Side-chain changes in a nanobody directed at a PRC-barrel protein

The starting design is a 112-residue nanobody modelled against a PRC-barrel domain-containing protein from the Erythrobacter/Porphyrobacter group. All structures and binding effects described here are computed predictions, not laboratory measurements.

Target sequence: MKTLKLALLAGALAVTPAAAMAQEVGATIYGNDGNPVGTVSEIDDQVVVIDTGKHKAAVPVSMLYDADAGKSVNATRDQVDTMMDQRVAEANAKRDAALVVGASVVSAGGRDVGKLTEVDLAADRILLESPQGMLQMRKEHFAVNPQGQLAVLYSRDQIASAATGGGAAKTTGGAS

Starting nanobody sequence: EVQLVESGGGLVQAGGSLRLSCVASGITISGAVMAWYRQPPGNERDWVATIVSSDTDYADSVKGRFTVSRDNAKNTLYLQMNSLEPEDTATYYCWDYGWQIWGQGTLVTVSS

Co-folded model of the target and the binder:
Amino acid sequence: MKTLKLALLAGALAVTPAAAMAQEVGATIYGNDGNPVGTVSEIDDQVVVIDTGKHKAAVPVSMLYDADAGKSVNATRDQVDTMMDQRVAEANAKRDAALVVGASVVSAGGRDVGKLTEVDLAADRILLESPQGMLQMRKEHFAVNPQGQLAVLYSRDQIASAATGGGAAKTTGGAS
Amino acid sequence: EVQLVESGGGLVQAGGSLRLSCVASGITISGAVMAWYRQPPGNERDWVATIVSSDTDYADSVKGRFTVSRDNAKNTLYLQMNSLEPEDTATYYCWDYGWQIWGQGTLVTVSS
Repeated sequence: MKTLKLALLAGALAVTPAAAMAQEVGATIYGNDGNPVGTVSEIDDQVVVIDTGKHKAAVPVSMLYDADAGKSVNATRDQVDTMMDQRVAEANAKRDAALVVGASVVSAGGRDVGKLTEVDLAADRILLESPQGMLQMRKEHFAVNPQGQLAVLYSRDQIASAATGGGAAKTTGGAS
Repeated sequence: EVQLVESGGGLVQAGGSLRLSCVASGITISGAVMAWYRQPPGNERDWVATIVSSDTDYADSVKGRFTVSRDNAKNTLYLQMNSLEPEDTATYYCWDYGWQIWGQGTLVTVSS
């Protein structure tokens, strides 16, 4: 692909960059057992993101190889899903243990945002009291940060905006 | 396998700049809540910066000098560090809140 400078010809040329558009989004990636692992959802020259149906796994393009079934990775779908399921379960257990009434909550940036006043893990209902109002939230909105603090996965400004706008976590992350 | 790999650390003179990279593998960083932390020699791990969607926040000690950003196409989180001071010497780690994983870290040494 070349940058063209005008004044070489009688008219301006727009060179359409026809770099081979990878038509790989939507393509199937196979496992080392020859069965599908998933489909490509994002790709560039260094990373491919494979959607297994359950998870999105990003792998270096250098880890892809050609096999009889097609472009392949050295794992099965079940192995990818199991590994990712285990990490999610570990994170969820740590989060759930921190979700207790009276717990102090920080923003994703570590800024104080409030305290929990109600926790019902079975109903997936958590009530966060902030200076700007009450927010009803779900377990997925929280994590434990590396300092051991319970964090809501929004900035302090996002929490403040949501608290003045309602009483529940705004749909910016709620419906995902 | 799921991992984060930091790079770009090194030795730099005070007043200099570095850009750190954190490449994610096994997970996508698109839409992820991610952060940079640092551990100075002999000290606790300290928060540096966080990115939530397009919102960013910084520790007071680095605000105005450091910038966090991401490139979803490269599945990479960046930390641009300007006006470096000897107190910025640390091992820098990236962190993914959703998966609760660390990278292995990259050492930044700032000489006076």

Residues are numbered sequentially along each chain, not by an antibody scheme. The nanobody's CDR1 lies against a target strand at Lys56 and Ala58. CDR2 and the nearby framework meet the target around Ala108, Arg111 and Tyr154. CDR3 reaches from target Pro146 and Leu153 to the helix bearing Met84, Arg87 and Ala91. Each mutant is made from, and compared with, the template, meaning the best design so far. All changes are in the nanobody.

Mutant 1. Ser30Tyr + Tyr97Gln + Ile101Val scores far below the template. In the template, Tyr97 of CDR3 rests against target Ala108, Asn145 and Leu153 and hydrogen-bonds to the Ala108 backbone. Ser30 in CDR1 and Ile101 in CDR3 only graze target Glu42 and Arg87, respectively. The mutant cannot be placed reliably on the target. Loss of the well-seated aromatic ring is a plausible cause, but the three changes are not separated.

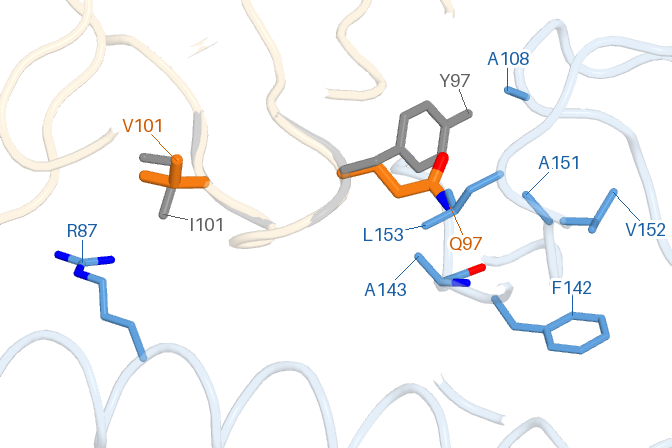
Tyr97Gln and Ile101Val overlaid on the template's pose near target Arg87, Ala108 and Leu153, with old side chains in gray, new ones in orange and target residues in blue. Each close-up shows one of several predicted models, with close polar atoms joined by dashes; the text follows the consensus of the predictions, so the two can differ.

Mutant 2. Thr28Trp is expected to reduce affinity. Thr28 in CDR1 lies against target Lys56, and with the much larger indole in its place the complex has no dependable pose. The ring may be hard to accommodate in this template, although no contacts are available to confirm that.

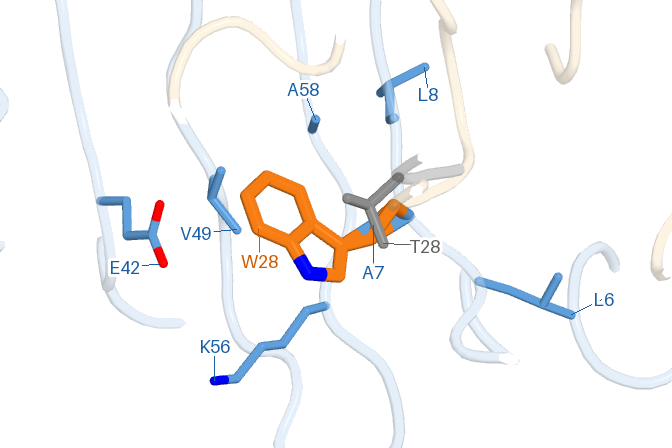
Thr28Trp near target Glu42, Val49, Lys56 and Ala58.

Mutant 3. With Val52Glu, the design scores below the template. Val52 in CDR2 makes a nonpolar contact with target Tyr154, whereas the mutant's binding mode is uncertain. A carboxylate is costly to withdraw from water, and this spot probably offers little in return.

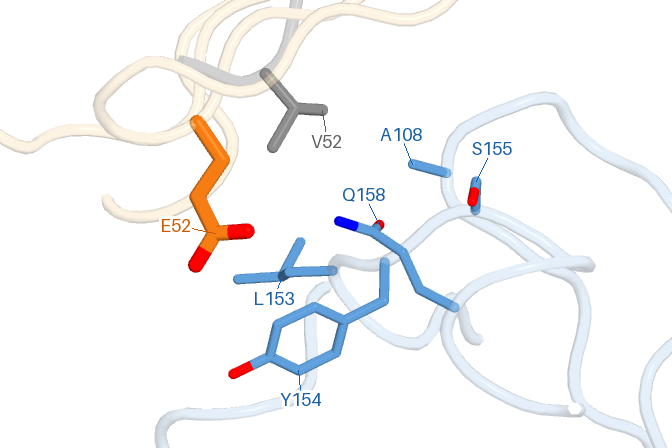
Val52Glu near target Ala108, Leu153 and Tyr154.

Mutant 4. Gly26Val leaves the score essentially unchanged. This CDR1 position keeps its backbone-to-backbone hydrogen bond with target Ala58, and the new side chain reaches target Met84. Elsewhere, nanobody Trp99 gains a backbone hydrogen bond to target Arg87, while nanobody Val2 loses contact with that arginine. These small shifts may cancel, and the starting design remains the template.

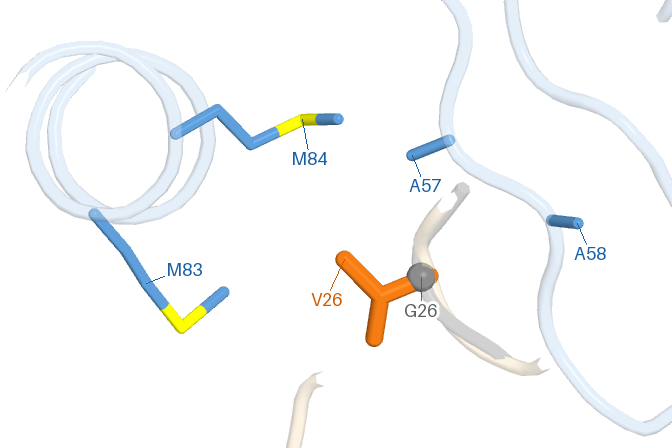
Gly26Val beside target Ala58, Met83 and Met84.

Mutant 5. Asp55Thr scores about level with the template and is not kept. Asp55 in CDR2 hydrogen-bonds to target Ser155 and Gln158, while the shorter reach of threonine leaves only a faint contact with Gln158. The bonds seem to contribute little net energy, as is common where water can supply equivalent partners.

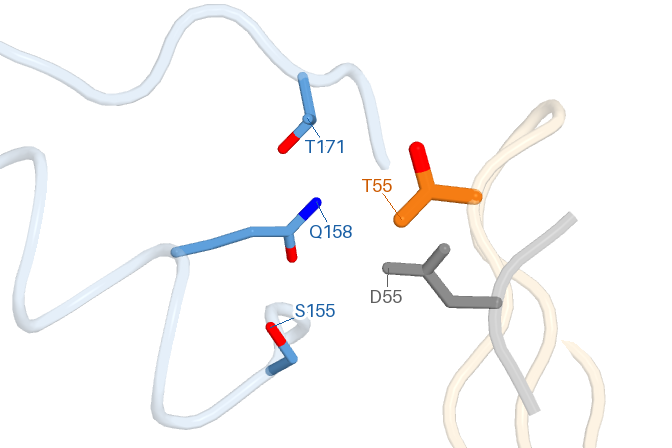
Asp55Thr near target Ser155 and Gln158.

Mutant 6. Gly26Tyr is expected to enhance affinity. The backbone bond to target Ala58 persists, and the ring now lies against target Val59, Met63 and Met83. Framework Tyr37 also gains a hydrogen bond to target Gln147. The likely benefit is that tyrosine covers a hydrophobic patch that glycine leaves empty and valine is too short to fill. This mutant becomes the template.

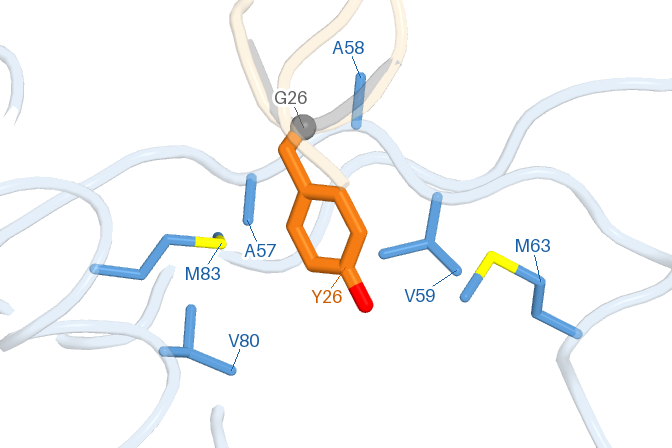
Gly26Tyr among target Ala58, Val59, Met63 and Met83.

Mutant 7. Tyr97Trp drops the score far below that of the template. Tyrosine fits among target Ala108, Asn145 and Leu153, but tryptophan yields no trustworthy complex. Since both are aromatic, the site appears to select for size and shape, and possibly for the hydroxyl. This result also makes position 97 a stronger suspect in mutant 1.

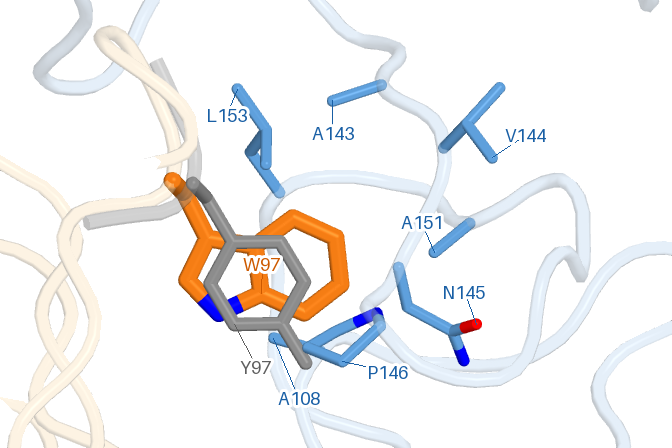
Tyr97Trp near target Ala108, Asn145, Pro146 and Leu153.

Mutant 8. Tyr26Val + Thr28Arg + Asp55Asn is expected to reduce affinity sharply. The changes remove the ring from the methionine-rich patch, put a positive charge where Thr28 meets target Val49 and Lys56, and neutralize the aspartate that bonds to target Ser155 and Gln158. No reliable pose results. Valine presumably gives back the gain from tyrosine, and arginine may be repelled by Lys56, but neither effect is isolated.

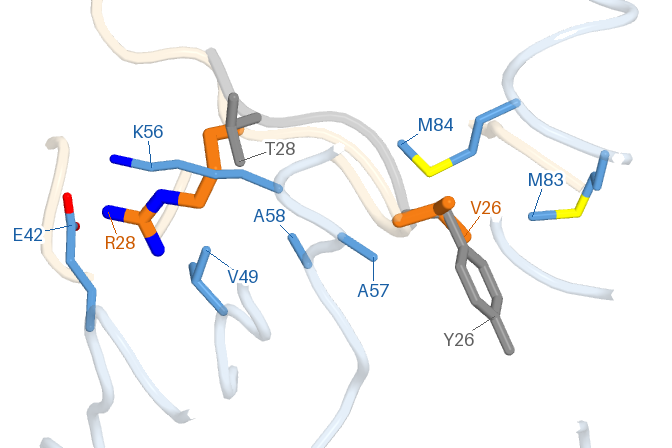
Tyr26Val and Thr28Arg overlaid on the template's pose near target Val49, Lys56, Ala58 and Met83.

Mutant 9. Asp57Trp scores below the template. Asp57 in CDR2 lies against target Arg111 and forms a salt bridge with it. Tryptophan can stack on arginine in principle, but here the model settles on no convincing arrangement. The lost charge pair, the added bulk or both may be responsible.

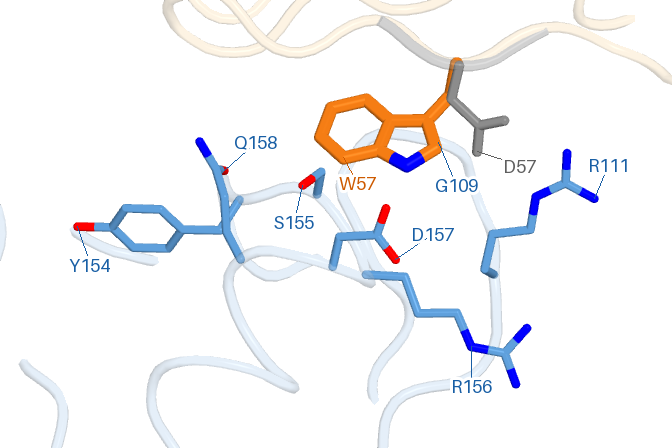
Asp57Trp overlaid on the template's pose near target Gly109, Arg111 and Tyr154.

Mutant 10. A large reduction in affinity is expected from Tyr26Asn. The ring's contacts with target Val59, Met63 and Met83 are given up, and the pose becomes uncertain. Glycine and valine both supported a defined complex here, so lost bulk is probably not the whole explanation. A polar amide may be actively unfavorable against this nonpolar surface.

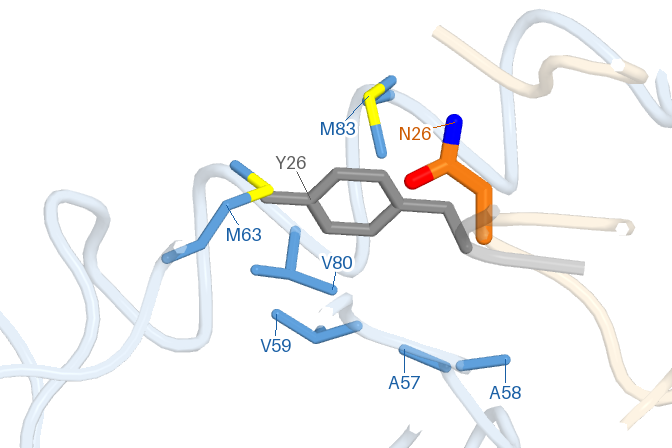
Tyr26Asn overlaid on the template's pose near target Val59, Met63, Val80 and Met83.

Mutant 11. Asp55Glu makes no appreciable difference to the score, so the template stands. Glutamate keeps the hydrogen bond to target Ser155 and still touches Gln158, though without bonding to it. Nanobody Trp95 gains contact with target Asn145, and the bond from Tyr37 to target Gln147 disappears. Together with mutant 5, this suggests a tolerant position.

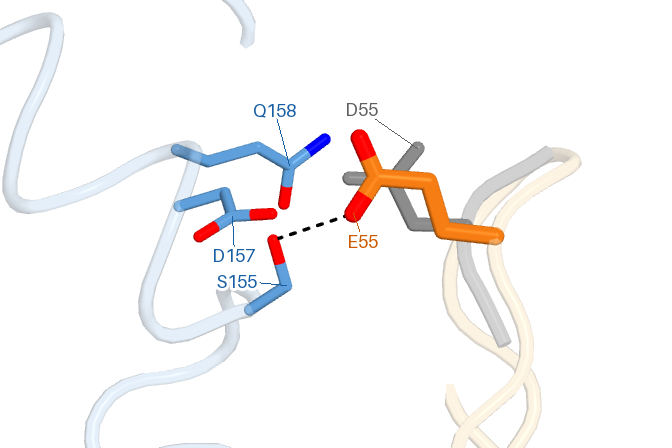
Asp55Glu near target Ser155, Asp157 and Gln158.

Mutant 12. Val52Glu, now on the Tyr26 template, again scores below its parent. This time the modelled complex shows the glutamate giving up valine's contact with target Tyr154 and merely brushing Leu153, Gln158 and Thr172. Hydrogen bonds from nanobody Asp55 to target Ser155 and from Tyr37 to target Gln147 are also lost. The charged side chain apparently finds no partner to compensate for the missing nonpolar contact.

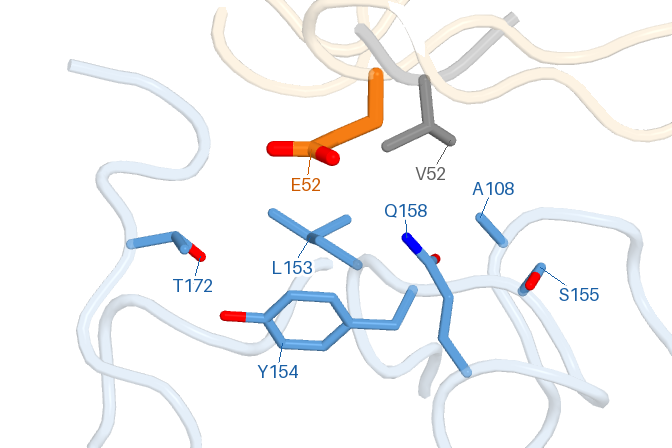
Val52Glu near target Leu153, Tyr154, Gln158 and Thr172.

Mutant 13. Tyr26Gly + Tyr97Leu + Gly98Lys scores far below the template, and its placement on the target is unresolved. The tyrosines facing target Met83 and Leu153 are both removed, and a long, charged side chain replaces a CDR3 glycine that only skims target Ala91. The result agrees with earlier losses at positions 26 and 97, but the share of each change is unknown.

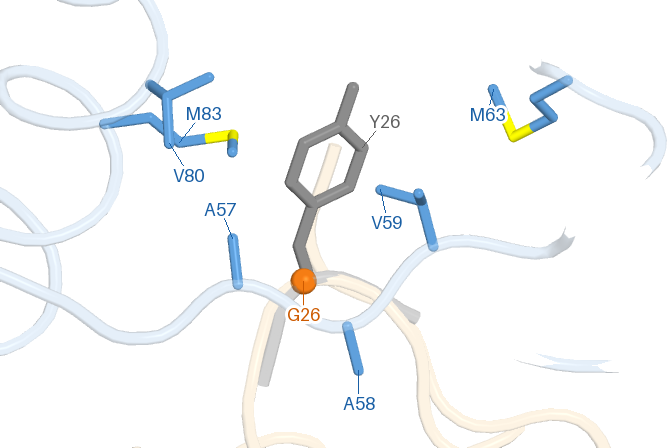
Tyr26Gly near target Ala58, Val59, Met63 and Met83.

Mutant 14. Val52Phe is expected to enhance affinity greatly. Where valine reaches only target Tyr154, the phenyl ring also meets Ala108, Leu153 and Ser155. Nanobody Tyr26 and Trp47 gain contacts with target Ala57 and Ala108, respectively, and Ser54 forms a hydrogen bond to target Gln158. Thr50 and Tyr97 lose their bonds to the Ala108 backbone, and Tyr37 loses its bond to Gln147. Broader nonpolar burial seems to outweigh these losses, which also suggests that Tyr97 matters more for its fit than for that hydrogen bond. Phe52 joins Tyr26 in the template.

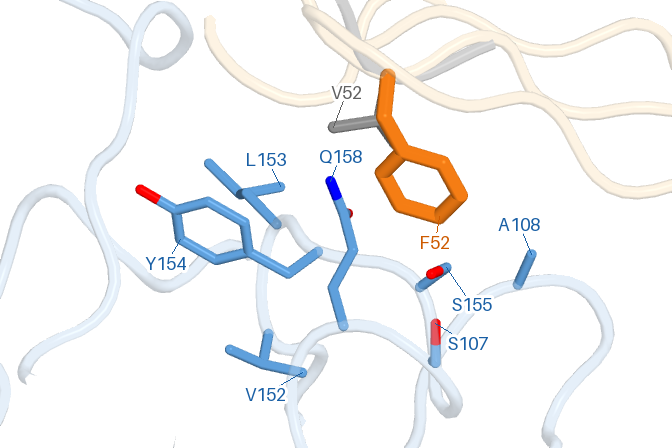
Val52Phe among target Ala108, Leu153, Tyr154 and Ser155.

Mutant 15. Thr28Trp + Ser30Arg + Trp99Tyr scores above the template, and all three changes are kept. Thr28 touches only target Lys56, whereas Trp28 spreads across Glu42, Val49, Lys56 and Ala58. Arg30 forms a salt bridge with target Glu42, where serine had no stable contact. In CDR3, Tyr99 preserves tryptophan's contacts with target Met84, Arg87 and Val88. Framework contacts shift too: Asp60 gains a salt bridge with target Arg111, while Lys74 loses one with target Asp45. No single change can be credited. Thr28Trp alone was unfavorable in the starting design, so its effect may depend on the other substitutions.

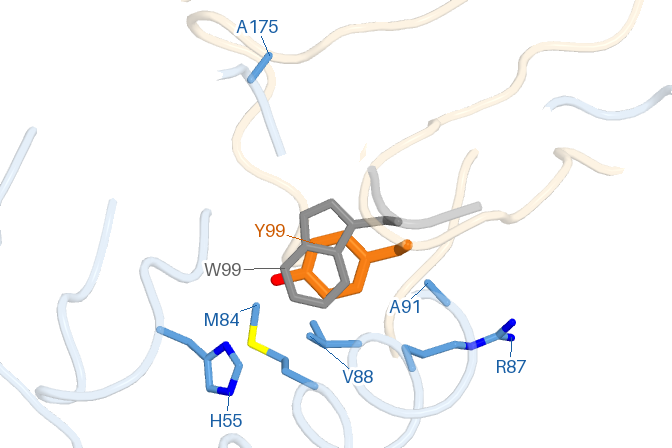
Trp99Tyr beside target Met84, Arg87, Val88 and Ala91.

The best design overall is mutant 15, which carries Gly26Tyr + Thr28Trp + Ser30Arg + Val52Phe + Trp99Tyr. It scores far above the starting design, and its interface is predicted with confidence.

Final nanobody sequence: EVQLVESGGGLVQAGGSLRLSCVASYIWIRGAVMAWYRQPPGNERDWVATIFSSDTDYADSVKGRFTVSRDNAKNTLYLQMNSLEPEDTATYYCWDYGYQIWGQGTLVTVSS

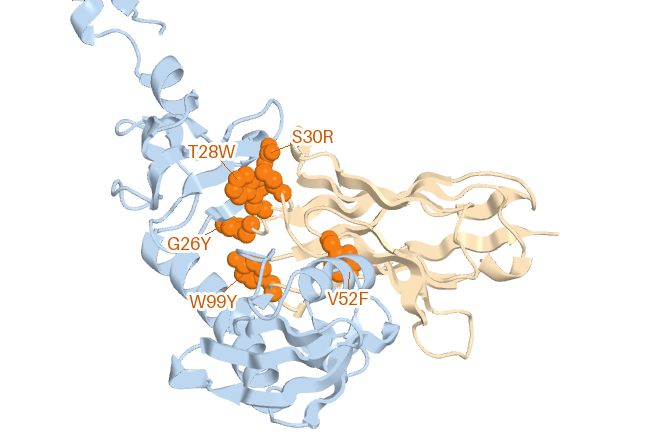
The final complex, with the target in pale blue, the nanobody in pale orange and side chains that differ from the start as orange spheres.

For this target, the predictions favor well-fitted aromatic rings at three nanobody positions. These are tyrosine at 26, over the patch around target Val59 and Met83; phenylalanine at 52, against target Ala108, Leu153 and Tyr154; and tyrosine at 97, beside target Asn145 and Leu153. They also favor keeping aspartate at 57 opposite target Arg111. Trp28 across the target strands, Arg30 facing target Glu42 and Tyr99 on the target helix are supported only as a set. Position 55 accepts aspartate, glutamate or threonine with little effect. The choices to avoid are asparagine at 26, a negative charge at 52, and tryptophan at 57 or 97. Added bulk is expected to help only where the target offers a matching surface.